# An antibody Fv against the RCK domain of transporter RB4869

The target is the C-terminal RCK domain of RB4869, an uncharacterized transporter from Rhodopirellula baltica: GQSSAEIAESNSIGRRVVRIANPVVSGKRPSDIVAFADSPCQMSRVQREGRWRPTPPDYQFEIGDDVMLVGGASEIRRVSETLGE

The starting binder is an antibody Fv: VH: EVQLVESGGGLVQPGGSLRLSCAASGFTVSDYEMHWVRQAPGKGLEWVAYIWTDEGITDYADSVKGRFTISADTSKNTAYLQMNSLRAEDTAVYYCSRMVLLSRTYFAMDYWGQGTLVTVSS VL: DIQMTQSPSSLSASVGDRVTITCRASQAIGAYLAWYQQKPGKAPKLLIYAASKLYSGVPSRFSGSGSGTDFTLTISSLQPEDFATYYCQSDDQPPTFGQGTKVEIK

Folding the sequences together gives this model.
């Protein structure tokens, strides 16, 4: 039988909110993160202190931020693992 | 041709339950976010819930959280809204819509069904 | 949640008039805004996305502008078929609709 890794990745496009929890990304920009470079998804919005705002051009990750990722399911899953969900 | 057809609306007493269906044709529901939006008589549009089937992601408006459950059956290409503990303020036409990425990170609801009326009255 | 406030609530205009409808977001939302048209008894239809981009098949007399908190839908020359209610929507979490603007044709 085929492993689940051989199942074709979904072409569905969507959005997922991820809570930043990985200290490794704290203080870094999205462009500094390999997961974004390899399979970049877009980050449309961030929430800090209960308010969603469009992602600033110079955004840097902080633990406890929520970010909204936009892209394919597999790209979002990969980035989410790096950020800590 | 893309179509969305809602069904399952009707008259129900407060505290009752209904299950709405949104049958899709011309596209695969698991490829998109599917949303429910309602409109009380003479009022504006109010977002209710959505599902992104591939990732199992759902979310709900605060006014319905804990009472409504959105789901999808990909084999029937249909999204569902299970409505429990209905209240008079849930009286509305319920639309389903497809939310699509149109450009970069910008989504919009490009197709809507005709709506199904839910009336909650004793 | 983002609150979307439309102005005016209703207006009356003649065929050929330029009509302007505004929408204000309670917080800056960039260009994450869409406009919909809804005729009585019908589902809404998408007109504008990304604040200013015209959806396929929508007549060019419709246009959108704005970013941040203040947005405008303009109908450059009102036609009889433009009698409808117009809604703005922030594409936020959760999506939030304005209360609507009813356009009546004299």
């Amino acid at each position: 039988g085929q492993s689940s890794a051989e199942i074709a990745e979904s072409n569905s496009i969507g959005r997922r909110v991820v809570r930043i929890a990985n200290p490794v990304v704290s203080g870094k920009r999205p462009s500094d993160i390999v997961a974004f470079a390899d399979s970049p998804c877009q980050m449309s919005r961030v929430q800090r202190e209960g308010r969603w705002r469009p992602t600033p051009p110079d955004y840097q990750f902080e633990i406890g931020d929520d970010v909204m990722l936009v892209g394919g399911a597999s790209e979002i899953r990969r980035v989410s693992e790096t950020l800590g969900e | 041709e893309v179509q969305l057809v809602e069904s399952g609306g009707g008259l129900v007493q407060p505290g009752g339950s209904l299950r709405l269906s949104c049958a899709a044709s011309g596209f695969t529901v698991s490829d998109y976010e599917m949303h429910w939006v309602r409109q009380a008589p003479g009022k504006g549009l109010e977002w209710v819930a959505y599902i992104w089937t591939d990732e199992g992601i759902t979310d709900y408006a605060d006014s319905v959280k804990g009472r409504f459950t959105i789901s999808a059956d990909t084999s029937k290409n249909t999204a569902y809204l299970q409505m429990n503990s209905l209240r008079a303020e849930d009286t509305a036409v319920y639309y389903c819509s497809r939310m699509v990425l149109l450009s970069r990170t910008y989504f919009a609801m490009d197709y809507w069904g005709q709506g199904t009326l839910v009336t909650v009255s004793s | 949640d983002i609150q979307m406030t439309q102005s005016p609530s209703s207006l009356s205009a003649s065929v050929g008039d330029r009509v302007t409808i505004t929408c204000r977001a309670s917080q800056a939302i960039g260009a994450y805004l869409a406009w919909y048209q809804q005729k009585p008894g019908k589902a809404p239809k998408l007109l504008i996305y990304a604040a200013s981009k015209l959806y396929s098949g929508v007549p060019s007399r419709f246009s959108g502008s704005g970013s941040g908190t203040d947005f405008t839908l303009t109908i450059s020359s009102l036609q009889p078929e433009d009698f409808a209610t117009y809604y703005c929507q922030s594409d936020d979490q959760p999506p939030t609709f304005g209360q609507g603007t009813k356009v009546e044709i004299k």

The site spans target strands bearing Arg15, Arg16, Arg45 and Val70, a loop around Ser12, and a helix bearing Ala73, Ile76 and Arg77. Initially, heavy-chain Trp52 lies between that loop and helix, while acidic side chains from both antibody chains pair with the arginines. Numbering runs sequentially along each chain.

Every structure and binding effect here is calculated, with none measured. Each round alters the current lead, at first the starting binder, and is compared with it.

## The light-chain loops and the heavy-chain rim

Round 1 swaps heavy-chain isoleucine 57 to phenylalanine, light-chain tyrosine 32 to histidine and light-chain aspartate 92 to asparagine, a set predicted to be inconsequential for binding. Phe57 adds target Ile76 to its contact with Arg16, and His32 trades packing against target Ser44 for a hydrogen bond to Arg45. Asn92 gives up the Arg45 salt bridge but reaches target Arg15 and Trp52. Gains and losses may cancel, and the lead stands.

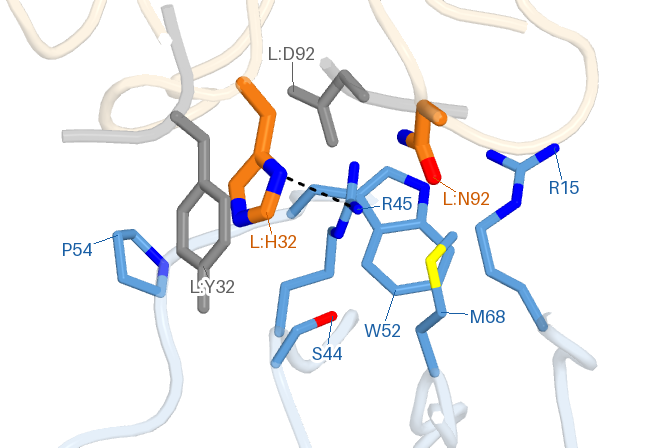
Light-chain aspartate 92 to asparagine and tyrosine 32 to histidine near target Arg15, Arg45 and Trp52, with old side chains gray, new ones orange and target residues blue. In every panel, a dashed line is a polar contact in that particular model; the discussion ignores those that don't recur across predictions.

For round 2, light-chain aspartate 91 to proline, predicted binding is lower. The aspartate's backbone hydrogen-bonds to target Arg45, and proline could distort this part of the loop. The variant has no reliable modelled placement, so the cause is uncertain. The swap is dropped.

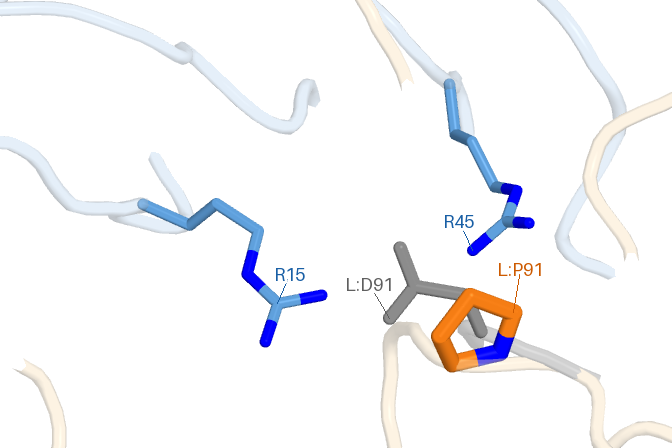
Light-chain aspartate 91 to proline, overlaid on the lead's pose, with target Arg15 and Arg45.

In round 3, the binder carrying heavy-chain aspartate 54 to glutamine and glutamate 55 to tryptophan shows a predicted loss of affinity. Gln54 keeps the hydrogen bond to target Ser12 but loses that to Ser10. Trp55 lies against the helix, forfeiting salt bridges to target Arg16 and Arg77. Bulk may be a poor substitute for charge here, though either swap could be responsible. Neither is kept.

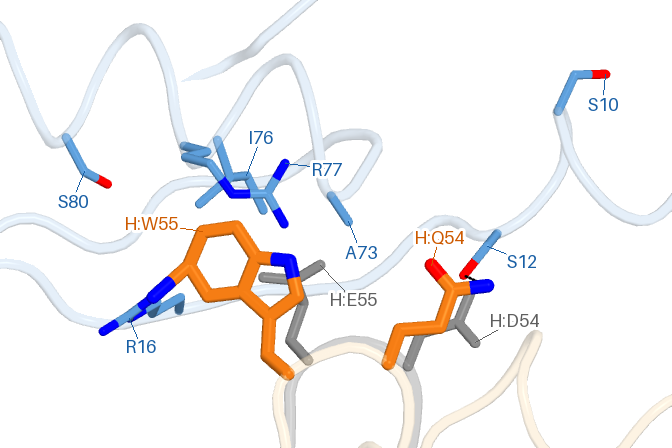
Heavy-chain aspartate 54 to glutamine and glutamate 55 to tryptophan, with target Ser10, Ser12, Arg16 and Arg77.

Round 4 swaps heavy-chain arginine 104 to isoleucine, and predicted binding holds. Both side chains only graze target Gln42 and Val70, which probably explains why so different a chemistry matters so little. The lead keeps its arginine.

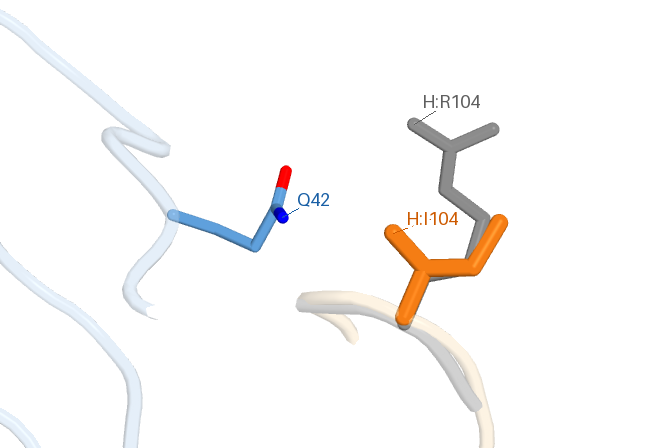
Heavy-chain arginine 104 to isoleucine beside target Gln42.

Round 5 sets light-chain aspartate 91 to glycine against the current lead: much weaker, by prediction. Again the model cannot place the binder with confidence. Since both flexible glycine and rigid proline fare poorly, the aspartate may supply a loop shape or a negative charge suited to target Arg15 and Arg45. It stays.

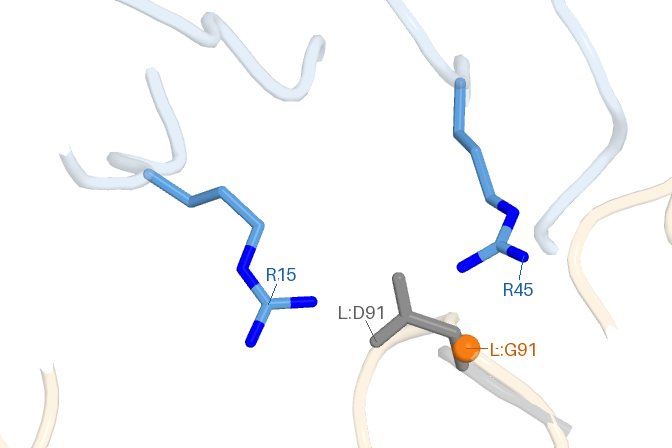
Light-chain aspartate 91 to glycine, overlaid on the lead's pose, with target Arg15 and Arg45.

## The heavy chain at target Ser12 and Arg15

In round 6, heavy-chain aspartate 54 to leucine and phenylalanine 107 to methionine render the binder stickier in the model. Leu54 replaces hydrogen bonds to target Ser10 and Ser12 with packing against Glu9 and Ser12. Met107 retains target Arg15 but leaves Gly14 and Val70, while heavy-chain Glu33 settles against Gly14. The pair becomes the current lead.

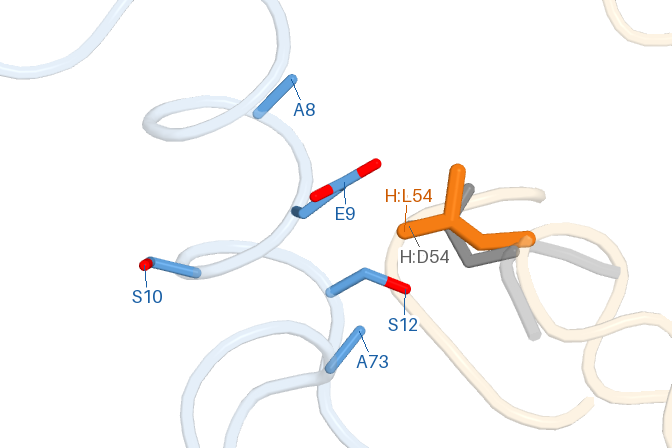
Heavy-chain aspartate 54 to leucine, with target Glu9, Ser10 and Ser12.

Round 7 returns heavy-chain leucine 54 to aspartate, which is predicted to be very harmful to binding. The hydrogen bonds to both target serines come back, but the Glu9 contact goes. A carboxylate is costly to strip of water and may be repelled by Glu9, so an uncharged side chain plausibly suits this spot better. Leucine, now tested on its own, remains.

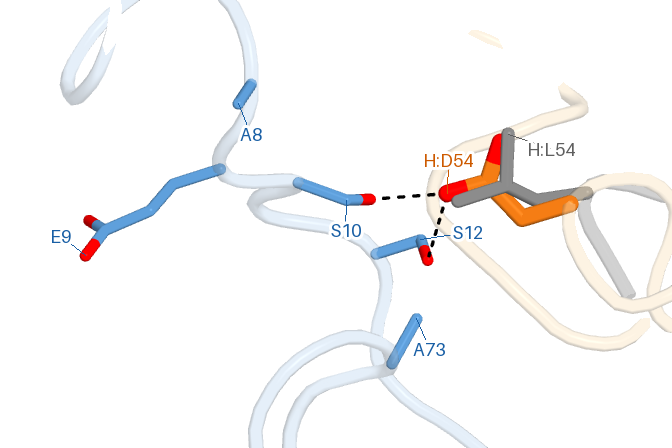
Heavy-chain leucine 54 to aspartate, with target Glu9, Ser10 and Ser12.

## Along the target's strands

For round 8, light-chain aspartate 92 to asparagine by itself, computed binding is lower. The amide rests against target Trp52 but abandons both the packing and the salt bridge with Arg45. In this setting the new contact apparently cannot repay that loss, and the swap is set aside.

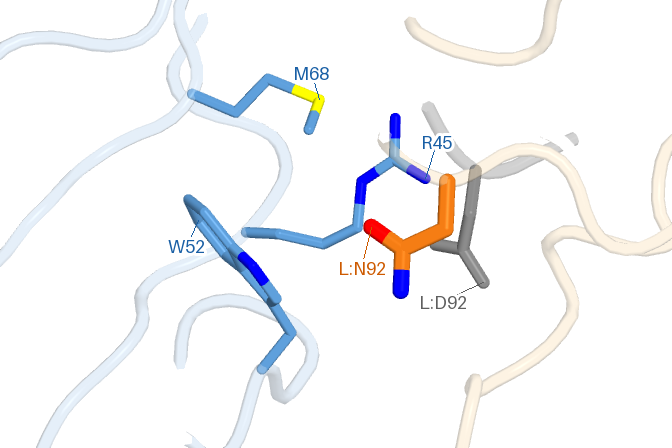
Light-chain aspartate 92 to asparagine, with target Arg45, Trp52 and Met68.

In round 9, the binder carrying heavy-chain isoleucine 57 to histidine and methionine 107 to phenylalanine is predicted to lose affinity. His57 lies against target Arg16 as isoleucine does, and Phe107 regains Gly14 and Val70. However, heavy-chain Ser30 and Asp31 lose backbone hydrogen bonds to target Ser12 and Ile13. The lead is unchanged.

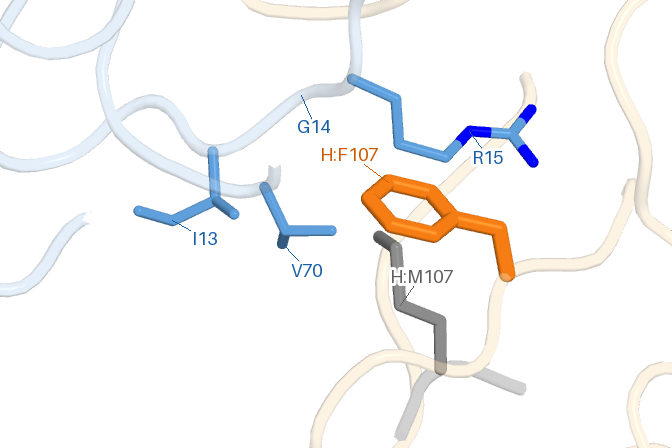
Heavy-chain methionine 107 to phenylalanine, with target Gly14, Arg15 and Val70.

Round 10 isolates heavy-chain methionine 107 to phenylalanine, and predicted binding worsens. The ring again covers more of the target, yet the same backbone bonds disappear, as does the contact of heavy-chain Glu33 with target Gly14. With these neighbours, the ring may unsettle the first heavy-chain loop, so methionine stays.

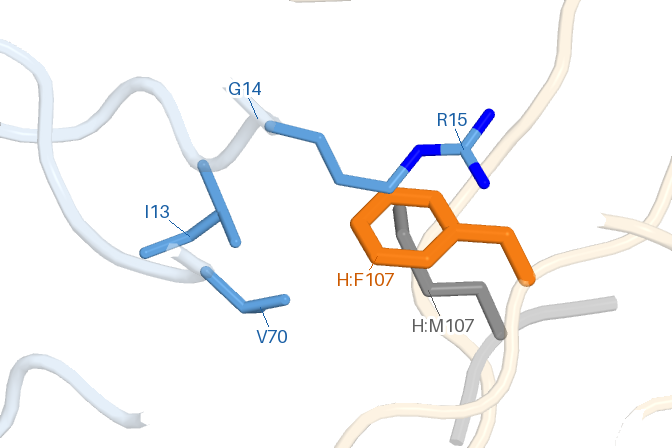
Heavy-chain methionine 107 to phenylalanine, with target Ile13, Gly14, Arg15 and Val70.

Round 11 compares light-chain tyrosine 32 to isoleucine with the current lead: weaker, as modelled. In this lead, tyrosine packs against target Ser44 and Arg45 and hydrogen-bonds to the Ser44 backbone. Isoleucine keeps only the Arg45 contact, and light-chain Asp91 loses a salt bridge to that arginine. A ring able to hydrogen-bond, like tyrosine or the histidine of round 1, seems preferable. Tyrosine is retained.

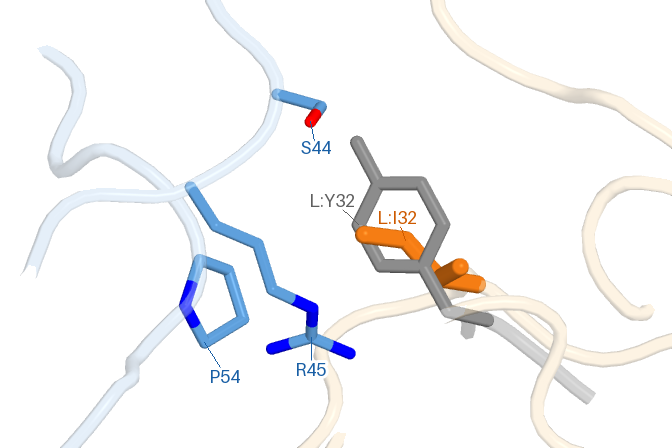
Light-chain tyrosine 32 to isoleucine, with target Ser44 and Arg45.

## The second heavy-chain loop and its partners

In round 12, heavy-chain leucine 54 to isoleucine, glutamate 55 to aspartate and arginine 104 to proline leave the binder less sticky in the model. Ile54 keeps leucine's contacts and Pro104 remains peripheral. The shorter Asp55 still pairs with target Arg16 but no longer reaches Arg77 or Ala73. Lost reach is a plausible cause, though not isolated, and all three swaps are discarded.

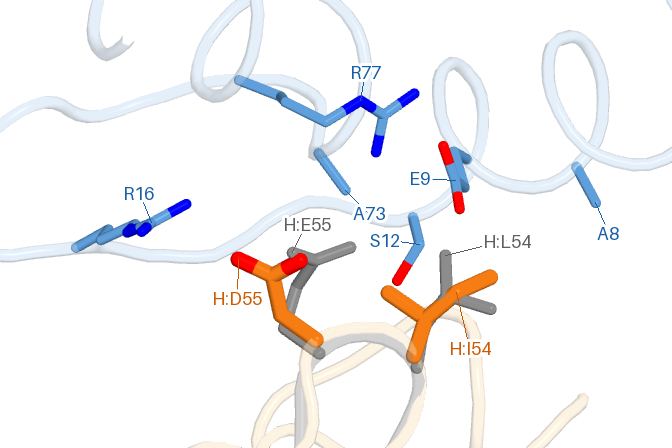
Heavy-chain leucine 54 to isoleucine and glutamate 55 to aspartate, with target Glu9, Ser12, Arg16 and Arg77.

Round 13 combines heavy-chain isoleucine 57 to histidine with light-chain aspartate 92 to asparagine, which is predicted to be harmful to binding. His57 keeps the target Arg16 contact, while Asn92 exchanges the Arg45 salt bridge for a hydrogen bond from its backbone to Arg15. Heavy-chain Glu33 loses its own salt bridge to Arg15, possibly stranding a charge in the interface. The lead stands.

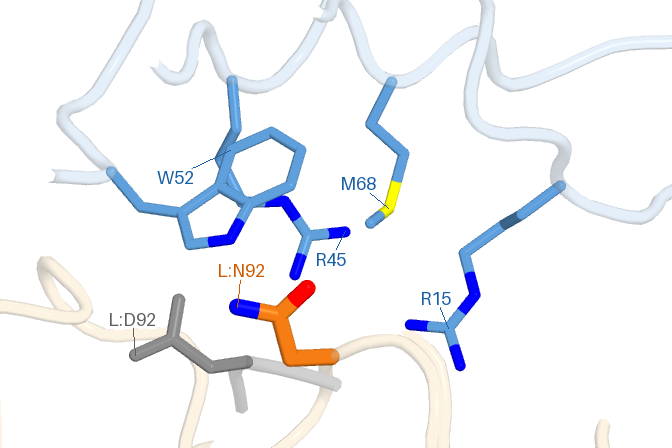
Light-chain aspartate 92 to asparagine, with target Arg15, Arg45 and Trp52.

For round 14, heavy-chain histidine 35 to methionine and tryptophan 52 to phenylalanine with light-chain aspartate 92 to glutamate, predicted binding is far lower. No dependable pose emerges. His35 hardly meets the target and Glu92 preserves a charge, whereas heavy-chain Trp52 hydrogen-bonds to target Ser12 and packs from there through Arg15 and onto the helix. Shrinking that ring is the likeliest cause, but unproven. None is kept.

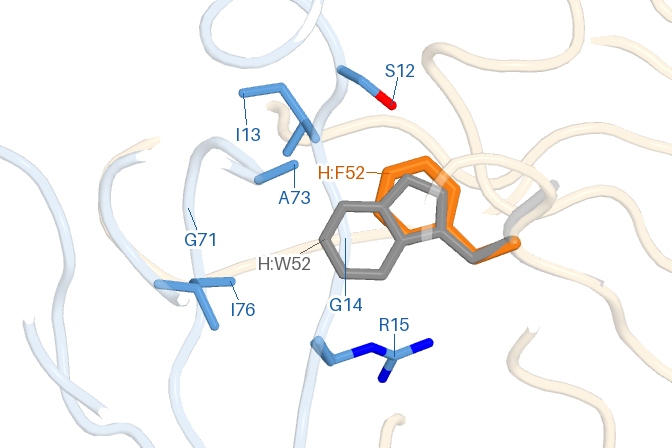
Heavy-chain tryptophan 52 to phenylalanine, overlaid on the lead's pose, with target Ser12, Ile13, Gly14, Arg15, Ala73 and Ile76.

## Around target Arg15

In round 15, the binder carrying heavy-chain glutamate 33 to glutamine, heavy-chain isoleucine 57 to histidine and light-chain aspartate 92 to asparagine shows a predicted gain in affinity. Gln33 loses the salt bridge to target Arg15 but keeps the hydrogen bond to its backbone. His57 stays against target Arg16, and Asn92 leaves Arg45 for Arg15 and Trp52.

Only Gln33 distinguishes this design from round 13, so it makes the difference in this company. A neutral amide probably fits better than a carboxylate that has lost its partner. All three swaps enter the current lead.

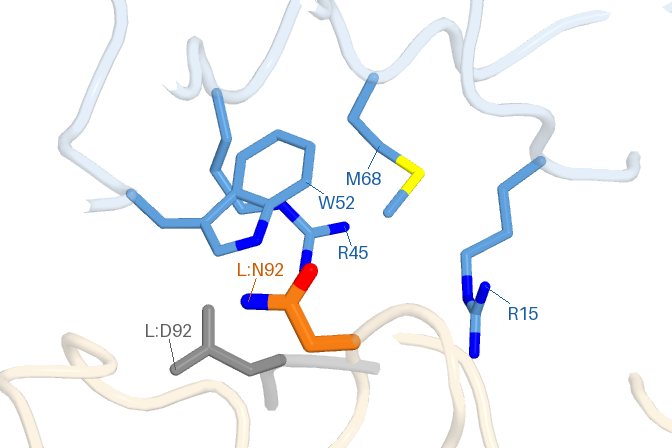
Light-chain aspartate 92 to asparagine, with target Arg15, Arg45, Trp52 and Met68.

Round 16 revisits heavy-chain methionine 107 to phenylalanine, and predicted binding improves. The ring adds target Ile13 and Val70 to methionine's contacts with Gly14 and Arg15. The heavy-chain Ser30 and Asp31 bonds lost in round 10 are already absent from this lead, so the extra packing may now come without that cost. The swap is kept.

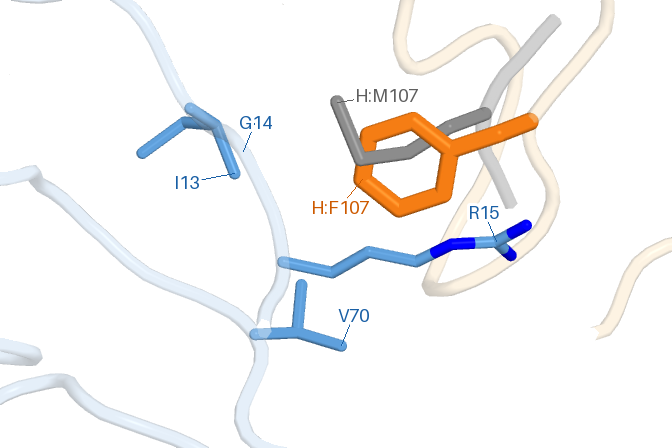
Heavy-chain methionine 107 to phenylalanine, with target Ile13, Gly14, Arg15 and Val70.

## What the target wants

The best design overall carries heavy-chain Gln33, Leu54 and His57 and light-chain Asn92, with heavy-chain Phe107 restored. It has a confidently modelled interface and is predicted to bind far better than the starting binder.

Its sequence is: VH: EVQLVESGGGLVQPGGSLRLSCAASGFTVSDYQMHWVRQAPGKGLEWVAYIWTLEGHTDYADSVKGRFTISADTSKNTAYLQMNSLRAEDTAVYYCSRMVLLSRTYFAMDYWGQGTLVTVSS VL: DIQMTQSPSSLSASVGDRVTITCRASQAIGAYLAWYQQKPGKAPKLLIYAASKLYSGVPSRFSGSGSGTDFTLTISSLQPEDFATYYCQSDNQPPTFGQGTKVEIK

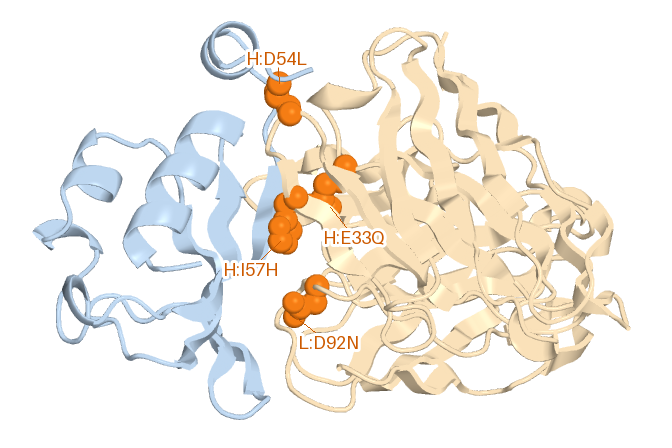
The final complex, with the target pale blue, the binder pale orange and side chains that differ from the start as orange spheres.

The predictions favor an aromatic centre, with heavy-chain Trp52 spanning target Ile13, Gly14 and the helix, and heavy-chain Phe107 covering Ile13 through Arg15 and Val70. Heavy-chain position 54 does better with nonpolar leucine than with aspartate. Light-chain position 32 suits a hydrogen-bonding ring beside target Arg45, while heavy-chain position 104 appears to contribute little.

Acidic side chains are favored selectively: heavy-chain Glu55 between target Arg16 and the helix, and light-chain Asp91 between target Arg15 and Arg45. Neutral amides at heavy-chain 33 and light-chain 92 are favored as a set with heavy-chain His57, and phenylalanine at heavy-chain 107 outdoes methionine only once that set is present.

The predictions disfavor glycine or proline at light-chain 91, isoleucine at light-chain 32 and neutralizing light-chain 92 alone. On evidence from combined swaps only, they also caution against replacing heavy-chain Glu55 or shrinking heavy-chain Trp52.